The target is a C-type lysozyme inhibitor domain-containing protein from Cyanophyceae.

Target sequence: MKIIRCFSQATAMFVFLTLTMILGLNANLKVEAHSVCGLKKETAAFKTKSYLVTICPGEASFQLILTYHDGTGYKRIPVQQEGRRFRGSDGKNNYIIDRQVFVIGTDGKQPIREVVLESR

Starting nanobody, numbered sequentially along the chain: QVQLQESGGGLEQPGGSLRLSCATSGVLSRFLLTGWYRQAPGKQRELVATFDRDGRTDYADFVEGRFTISRDNAKNTVYLQMNGLRPEDTAVYYCHALEPTGGSVDLIKYWGQGTQVTVSS

Structure prediction before any mutation:
């Protein structure tokens, strides 16, 4: 009885740990549930002081999803990958993002330039 | 804190139809992504359909044009119209939504309790 109870607890913890490892290994086979990219695996995400910037795969180009941290504002901009950097335009503004900096350029204006504080 | 509540599940025959609803206590139009997931017994939870903030929809390949995601922003409700139901569509269906945390690359994730869909074989 005592041995069976101890074995059951150890077996339950071992099964729990193996299930966690199996689920962890299988996470690469799942659609990422926690990404604004939906069915497509997120390519990158960046935080600056003002913005959340997410890079999603697309058919012809990557897509940059831009929003403020409070959820106000939302843009989807086609971007090209240039090494570790993504660059694109929405016709009015030009966008550059990498692990160090986010830049929004508008003709005739000082660019918005923000340091990347967190990335993945 | 946002709450999601699914309804509309039930028992259906092959080829039948169901409409799932997900009522949200938040402002639906402010979510970055809203979607439906399903989990069949013994299987991993899988994404079925998404609706992004721009109104773009996307579907898993297994949907094969049979399901339609939609929303009514005035009612803060997301729908999944399920037509041509098959026994393999039997699962618990979960509503899901994403919004920014206000300070992280991570997103706030909301899940409903799920609604059972059963298609007889």
């Amino acid at each position: 009885m005592k041995i069976i109870r101890c074995f059951s607890q150890a077996t339950a913890m071992f099964v729990f740990l193996t299930l966690t490892m199996i689920l962890g290994l299988n996470a690469n086979l799942k659609v990422e549930a926690h990404s604004v990219c939906g069915l497509k695996k997120e390519t990158a995400a960046f935080k600056t002081k003002s913005y959340l910037v997410t890079i999603c795969p697309g058919e012809a180009s990557f897509q940059l999803i831009l929003t403020y941290h409070d959820g106000t504002g939302y843009k989807r901009i086609p971007v090209q990958q240039e090494g570790r950097r993504f660059r694109g335009s929405d016709g009015k503004n030009n966008y550059i993002i990498d692990r160090q900096v986010f830049v929004i350029g508008t003709d005739g204006k000082q660019p918005i330039r923000e340091v990347v504080l967190e990335s993945r | 804190q946002v709450q999601l509540q699914e309804s509309g599940g039930g028992l259906e025959q092959p080829g039948g139809s169901l409409r799932l609803s997900c009522a949200t206590s938040g402002v639906l139009s402010r979510f970055l992504l809203t979607g439906w997931y399903r989990q069949a017994p013994g299987k991993q939870r899988e994404l079925v359909a998404t609706f992004d903030r721009d109104g773009r929809t996307d579907y898993a390949d297994f949907v094969e044009g049979r399901f339609t995601i939609s929303r009514d922003n005035a009612k803060n409700t997301v729908y999944l119209q399920m037509n041509g139901l098959r026994p393999e569509d039997t699962a618990v269906y979960y509503c899901h939504a994403l919004e920014p945390t206000g300070g992280s690359v991570d997103l706030i994730k909301y899940w409903g309790q799920g609604t059972q869909v059963t298609v007889s074989s």

Every structure and every effect on binding described here was predicted by computer, not measured.

## Round 1: D54N+G102K

D54N+G102K produced a large predicted loss. In the starting nanobody, D54 in CDR2 rested against target Y74 and formed a salt bridge with target R76, while G102 in CDR3 made a backbone hydrogen bond with target H69. The variant could not be placed reliably on the target. Removing the charge or stiffening a glycine-containing loop might have been responsible. The starting design stayed as the current lead.

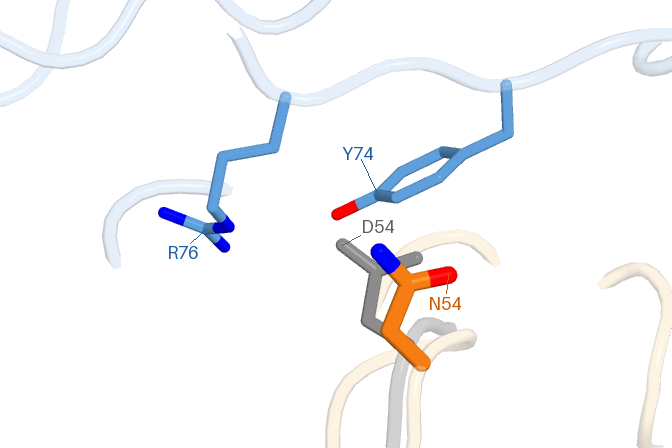
D54N overlaid on the earlier pose near target Y74 and R76, with the old side chain in gray, the new one in orange and target residues in blue. Dashes in these pictures mark polar contacts in a single prediction; the text counts only contacts that most of the models share.

## Round 2: R30K+P100T

With R30K+P100T, predicted binding was essentially unchanged. R30 in CDR1 had hydrogen-bonded to the backbone of target D70, whereas lysine found no consistent partner. P100 in CDR3 had leaned on target G71, and threonine only grazed target Y68, H69 and G71. Neither original contact seemed essential, although shifts around target A33 and H34 may have compensated. The pair was not kept.

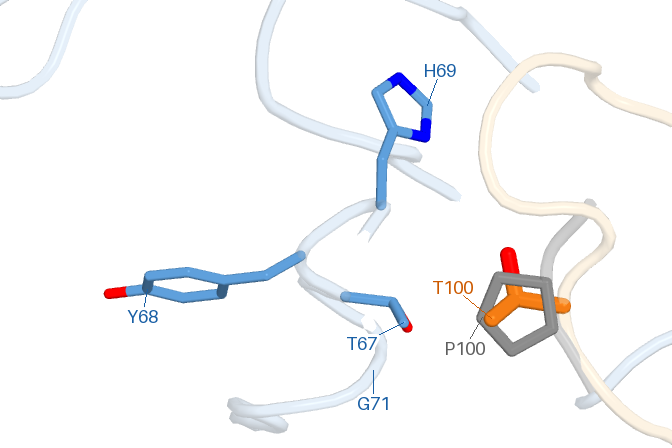
P100T beside target T67, Y68, H69 and G71.

## Round 3: T50K+D54N

A large predicted loss followed T50K+D54N, which was discarded. T50 in CDR2 had only brushed target G38, and D54 again gave up the charge that paired with target R76. No dependable bound structure emerged. D54N was now common to two large losses, but each time it came with a new lysine, so its own effect remained unknown.

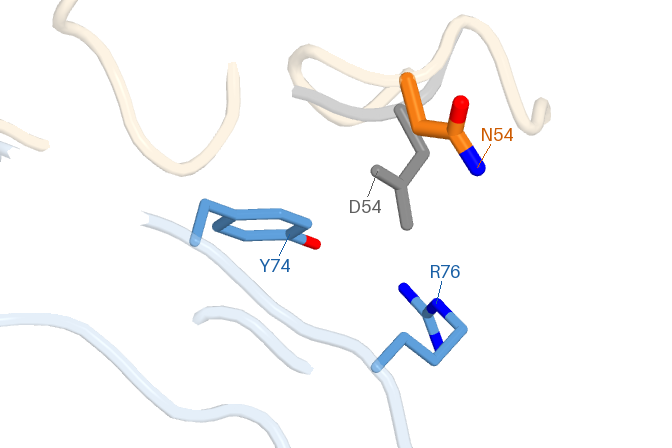
D54N overlaid on the earlier pose, next to target Y74 and R76.

## Round 4: D54A+V105L

D54A+V105L led to a large predicted loss and was dropped. Alanine removed both the charge and much of the side chain that had met target Y74 and R76. In CDR3, V105 had nestled among target A45, F46, K47, E118 and R120. Leucine branches farther from the backbone than valine and may have fitted there poorly, but the variant's position was too uncertain to tell.

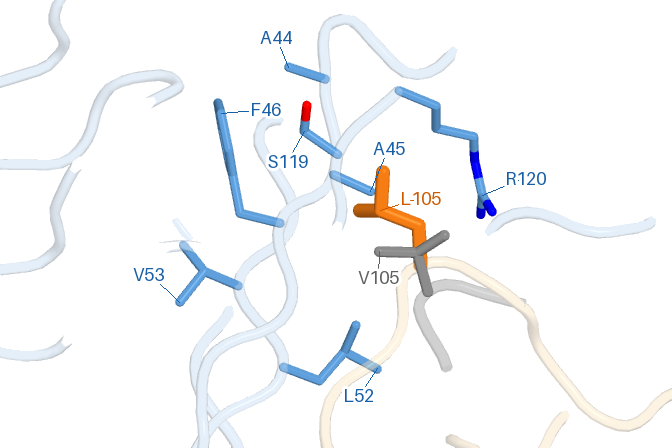
V105L overlaid on the earlier pose among target A45, F46, L52, S119 and R120.

## Round 5: S104D+D106E

The CDR3 pair S104D+D106E gave a predicted loss. S104 had lightly touched target K47, L52 and E118, and D106 had formed a salt bridge with target R120. The variant had no trustworthy pose. An aspartate near target E118 could have been repelled, or the longer glutamate could have misaligned the bridge. The starting design remained the current lead.

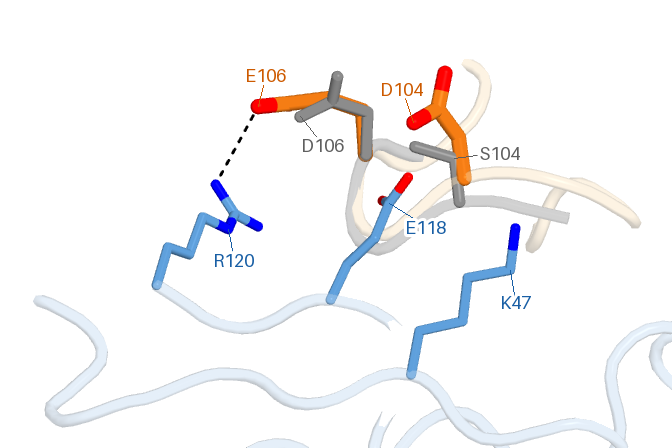
S104D+D106E with target K47, E118 and R120.

## Round 6: L32P+L98M

L32P+L98M brought a predicted gain and became the current lead. In CDR1, L32 had contacted target V36, T67 and Y74, and proline kept only Y74. In CDR3, the flexible methionine at 98 reached target H34 as well as leucine's old partner, S35.

Framework Y37 switched its hydrogen bond from the backbone of target A33 to H34, and framework R45 met target V31. The D54 salt bridge and the G102 hydrogen bond both disappeared, so neither was indispensable. A better fit around target H34 may explain the gain, though proline could also have helped by restraining CDR1.

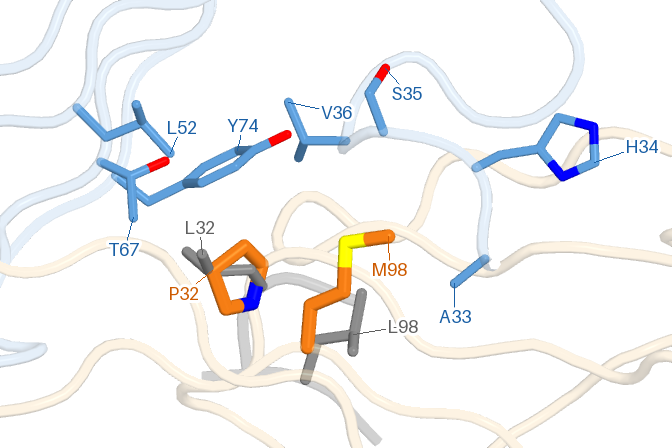
L32P+L98M near target H34, S35, V36, T67 and Y74.

## Round 7: M98Y+L107V

For M98Y+L107V, the result was a large predicted loss. Tyrosine at 98 traded target H34 for V36 and hydrogen-bonded to its backbone. L107 in CDR3 had covered target V36 and L52, but the shorter valine made no lasting contact. Uncovering that hydrophobic patch plausibly cost more than the new hydrogen bond and a restored D54 salt bridge returned. Neither mutation was kept.

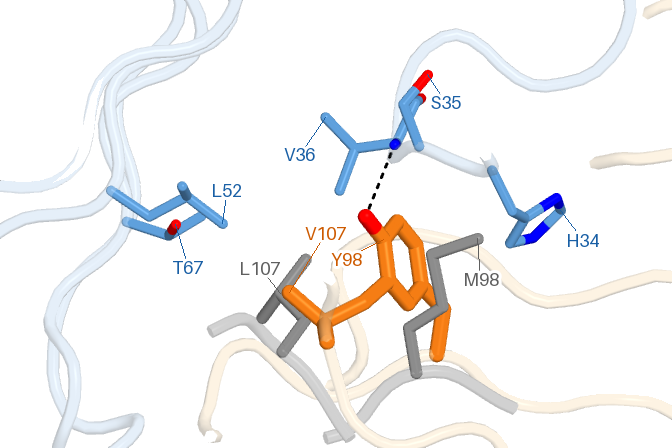
M98Y+L107V around target H34, S35, V36 and L52.

## Round 8: P100L+L107F

P100L+L107F came out as a predicted loss, leaving the current lead in place. Both larger side chains reached more of the target: leucine at 100 added L52 to proline's contacts with T67 and H69, and phenylalanine at 107 added T67 to V36 and L52. However, binder Y37 no longer lay against target H34, and binder R53 lost its hydrogen bond to target G71. Two bulky groups sharing one patch may have nudged the rest of the interface out of place.

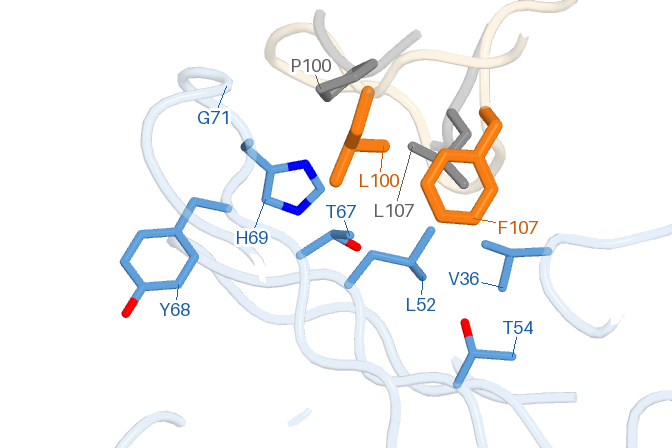
P100L+L107F facing target V36, L52, T67 and H69.

## Round 9: D52E+D54L

The CDR2 mutations D52E+D54L delivered a predicted gain and were carried forward. D52 had simply formed a salt bridge with target R76. The longer glutamate kept that bridge, lay along target Y74 and R76, and hydrogen-bonded to Y74. At 54, leucine extended the contact with target Y74 to K75.

One well-placed acid thus appeared sufficient for target R76, with position 54 free to offer nonpolar surface. Asparagine and alanine offer less of that, although their different partner mutations prevent a clean comparison.

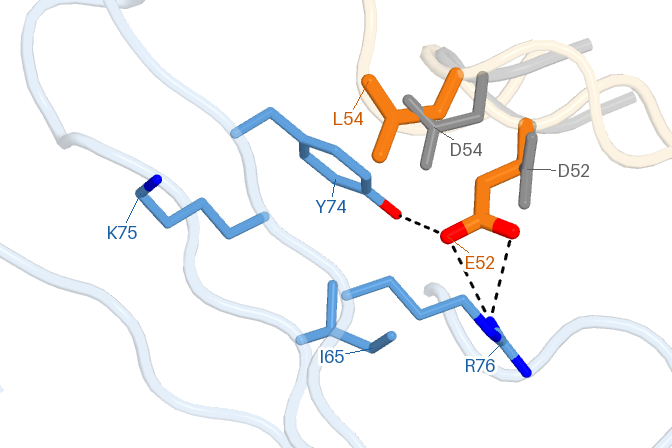
D52E+D54L against target Y74, K75 and R76.

## Round 10: D58N+G103A

D58N+G103A caused a large predicted loss and was set aside. D58 in CDR2 had only skimmed target L39, and G103 in CDR3 had skimmed target K47 and E118. The variant's placement was unreliable, and such faint contacts do not explain why. The loop may need glycine's backbone freedom, or the charge at 58 may have mattered at a distance.

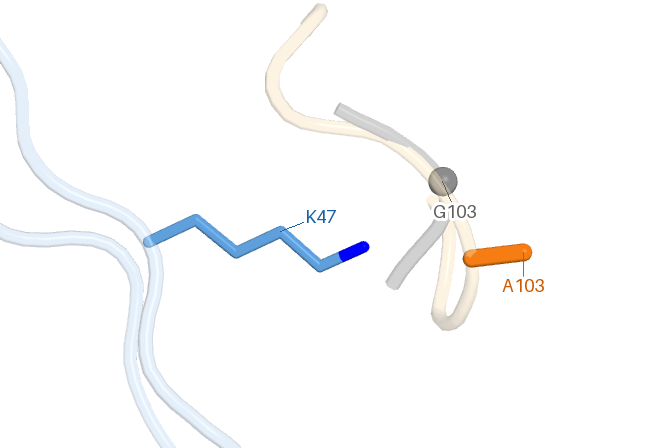
G103A overlaid on the earlier pose beside target K47.

## Round 11: P32E+L33N

In CDR1, P32E+L33N resulted in a large predicted loss. P32 had sat against target Y74 and L33 against target V36, and with both replaced there was no convincing bound arrangement. Charged and polar groups are costly to bury without partners, which probably made them poor matches for this surface. The current lead stood.

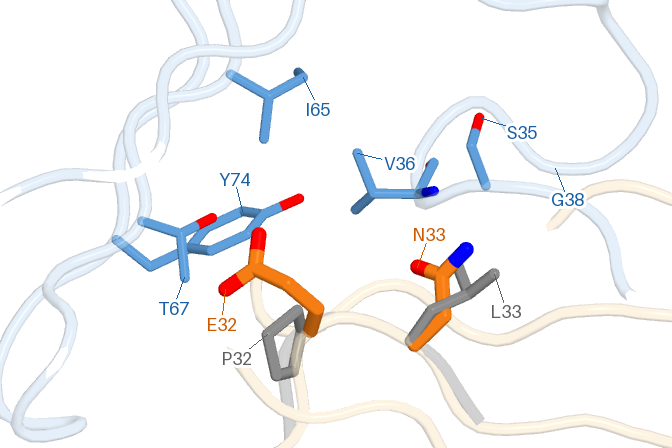
P32E+L33N overlaid on the earlier pose near target V36, T67 and Y74.

## Round 12: R56Y+V105I

R56Y+V105I yielded a predicted gain and took over as the current lead. R56 in CDR2 had pressed its positive charge close to target R76. Tyrosine preserved the contact without the repulsion, offering an aromatic ring of the kind arginine often favors. Isoleucine at 105 touched the same target residues as valine, A45 to K47 and E118 to R120, adding a carbon while keeping the branch next to the backbone. Binder D58 also gained a salt bridge with target K40. Charge relief is an appealing explanation, but either mutation could have contributed.

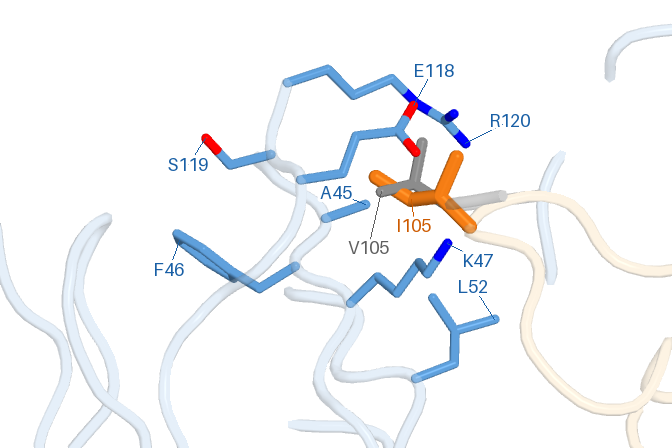
V105I among target A45, F46, K47, E118, S119 and R120.

## Round 13: Y56N+G103W

Y56N+G103W registered a large predicted loss and was not adopted. Asparagine at 56 hardly reached target R76, where tyrosine had made solid contact. Tryptophan at 103 retained glycine's backbone hydrogen bond to target K47, but binder G102 lost its bond to target H69 and binder L107 left target V36. Binder E52 also stopped lying along target R76. Both loops appeared to have loosened.

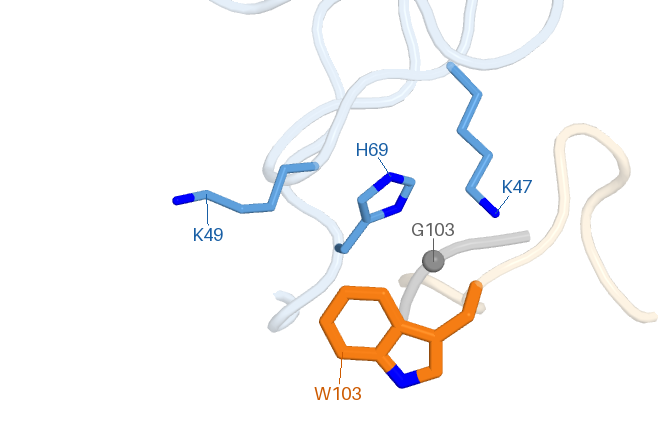
G103W near target K47, K49 and H69, with the old binder overlaid on the new pose.

## Round 14: P100S+L107Y

P100S+L107Y made no appreciable difference to predicted binding. Serine gave up proline's contacts with target T67 and H69, while neighboring T101 picked up target L52 and T67. Tyrosine at 107 still covered target V36 and L52 and added a hydrogen bond to T67. These additions seemed to offset lost contacts with target H69, G71 and K75. A ring at 107 was therefore tolerated, at least with a small residue at 100, but the current lead was retained.

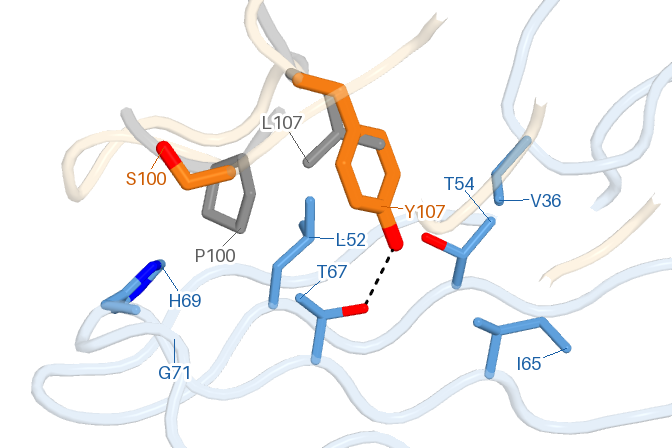
P100S+L107Y with target V36, L52, T67 and H69.

## Round 15: Y56D+L107G

The outcome of Y56D+L107G was a large predicted loss, and the pair was rejected. Aspartate at 56 replaced the ring's contact with a salt bridge to target R76. Glycine at 107 abandoned target V36 and scarcely reached L52. As in round 7, a new polar bond did not rescue a variant with a smaller side chain at 107, though losing the tyrosine may also have hurt.

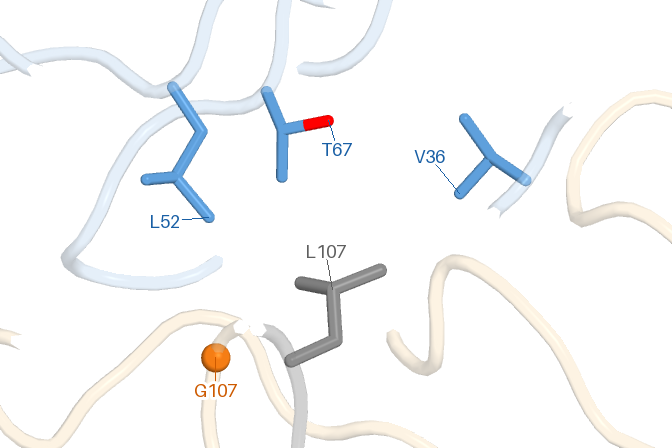
L107G next to target V36, L52 and T67.

## Round 16: P32Y+E52Y

P32Y+E52Y showed a large predicted loss and was not kept. P32 had been a compact neighbor of target Y74, while E52 had hydrogen-bonded to that same tyrosine and paired with target R76. The variant could not be positioned with any certainty. Two new rings may have crowded the site, and the acid for the salt bridge was gone.

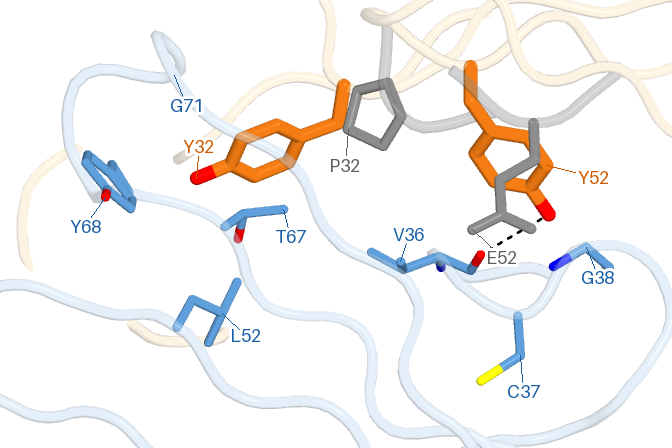
P32Y+E52Y near target V36, G38, L52 and T67.

## What the target wants

The best design was the lead from round 12, carrying L32P+D52E+D54L+R56Y+L98M+V105I. It showed a large predicted gain over the start, with a confidently modelled interface.

Final sequence: QVQLQESGGGLEQPGGSLRLSCATSGVLSRFPLTGWYRQAPGKQRELVATFERLGYTDYADFVEGRFTISRDNAKNTVYLQMNGLRPEDTAVYYCHAMEPTGGSIDLIKYWGQGTQVTVSS

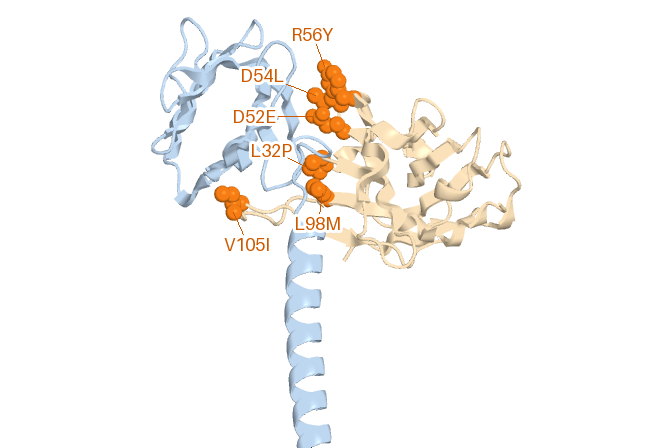
The final complex, with the target in pale blue, the binder in pale orange and side chains that differ from the start as orange spheres.

Mutations always came in pairs, so preferences at single positions are inferences. Around target Y74, K75 and R76, the predictions favored a long acid at binder position 52, a hydrophobic residue at 54 and an aromatic ring at 56, with a compact proline at 32. Binder D58 supplied a further salt bridge to target K40.

On the target's V36 and L52 patch, they favored substantial hydrophobic side chains, with binder L33 on V36 and L107 spanning both. Binder M98 and Y37 held target H34. Farther along CDR3, the favored arrangement kept glycines at 102 and 103, placed isoleucine at 105 between the target's A45–K47 and E118–R120 stretches, and paired D106 with target R120.

The predictions argued against shrinking 107, enlarging 100 and 107 together, replacing the CDR3 glycines, making 32 and 33 polar, or leaving a positive charge beside target R76. An extra hydrogen bond or salt bridge did not pay off when hydrophobic coverage was lost along with it.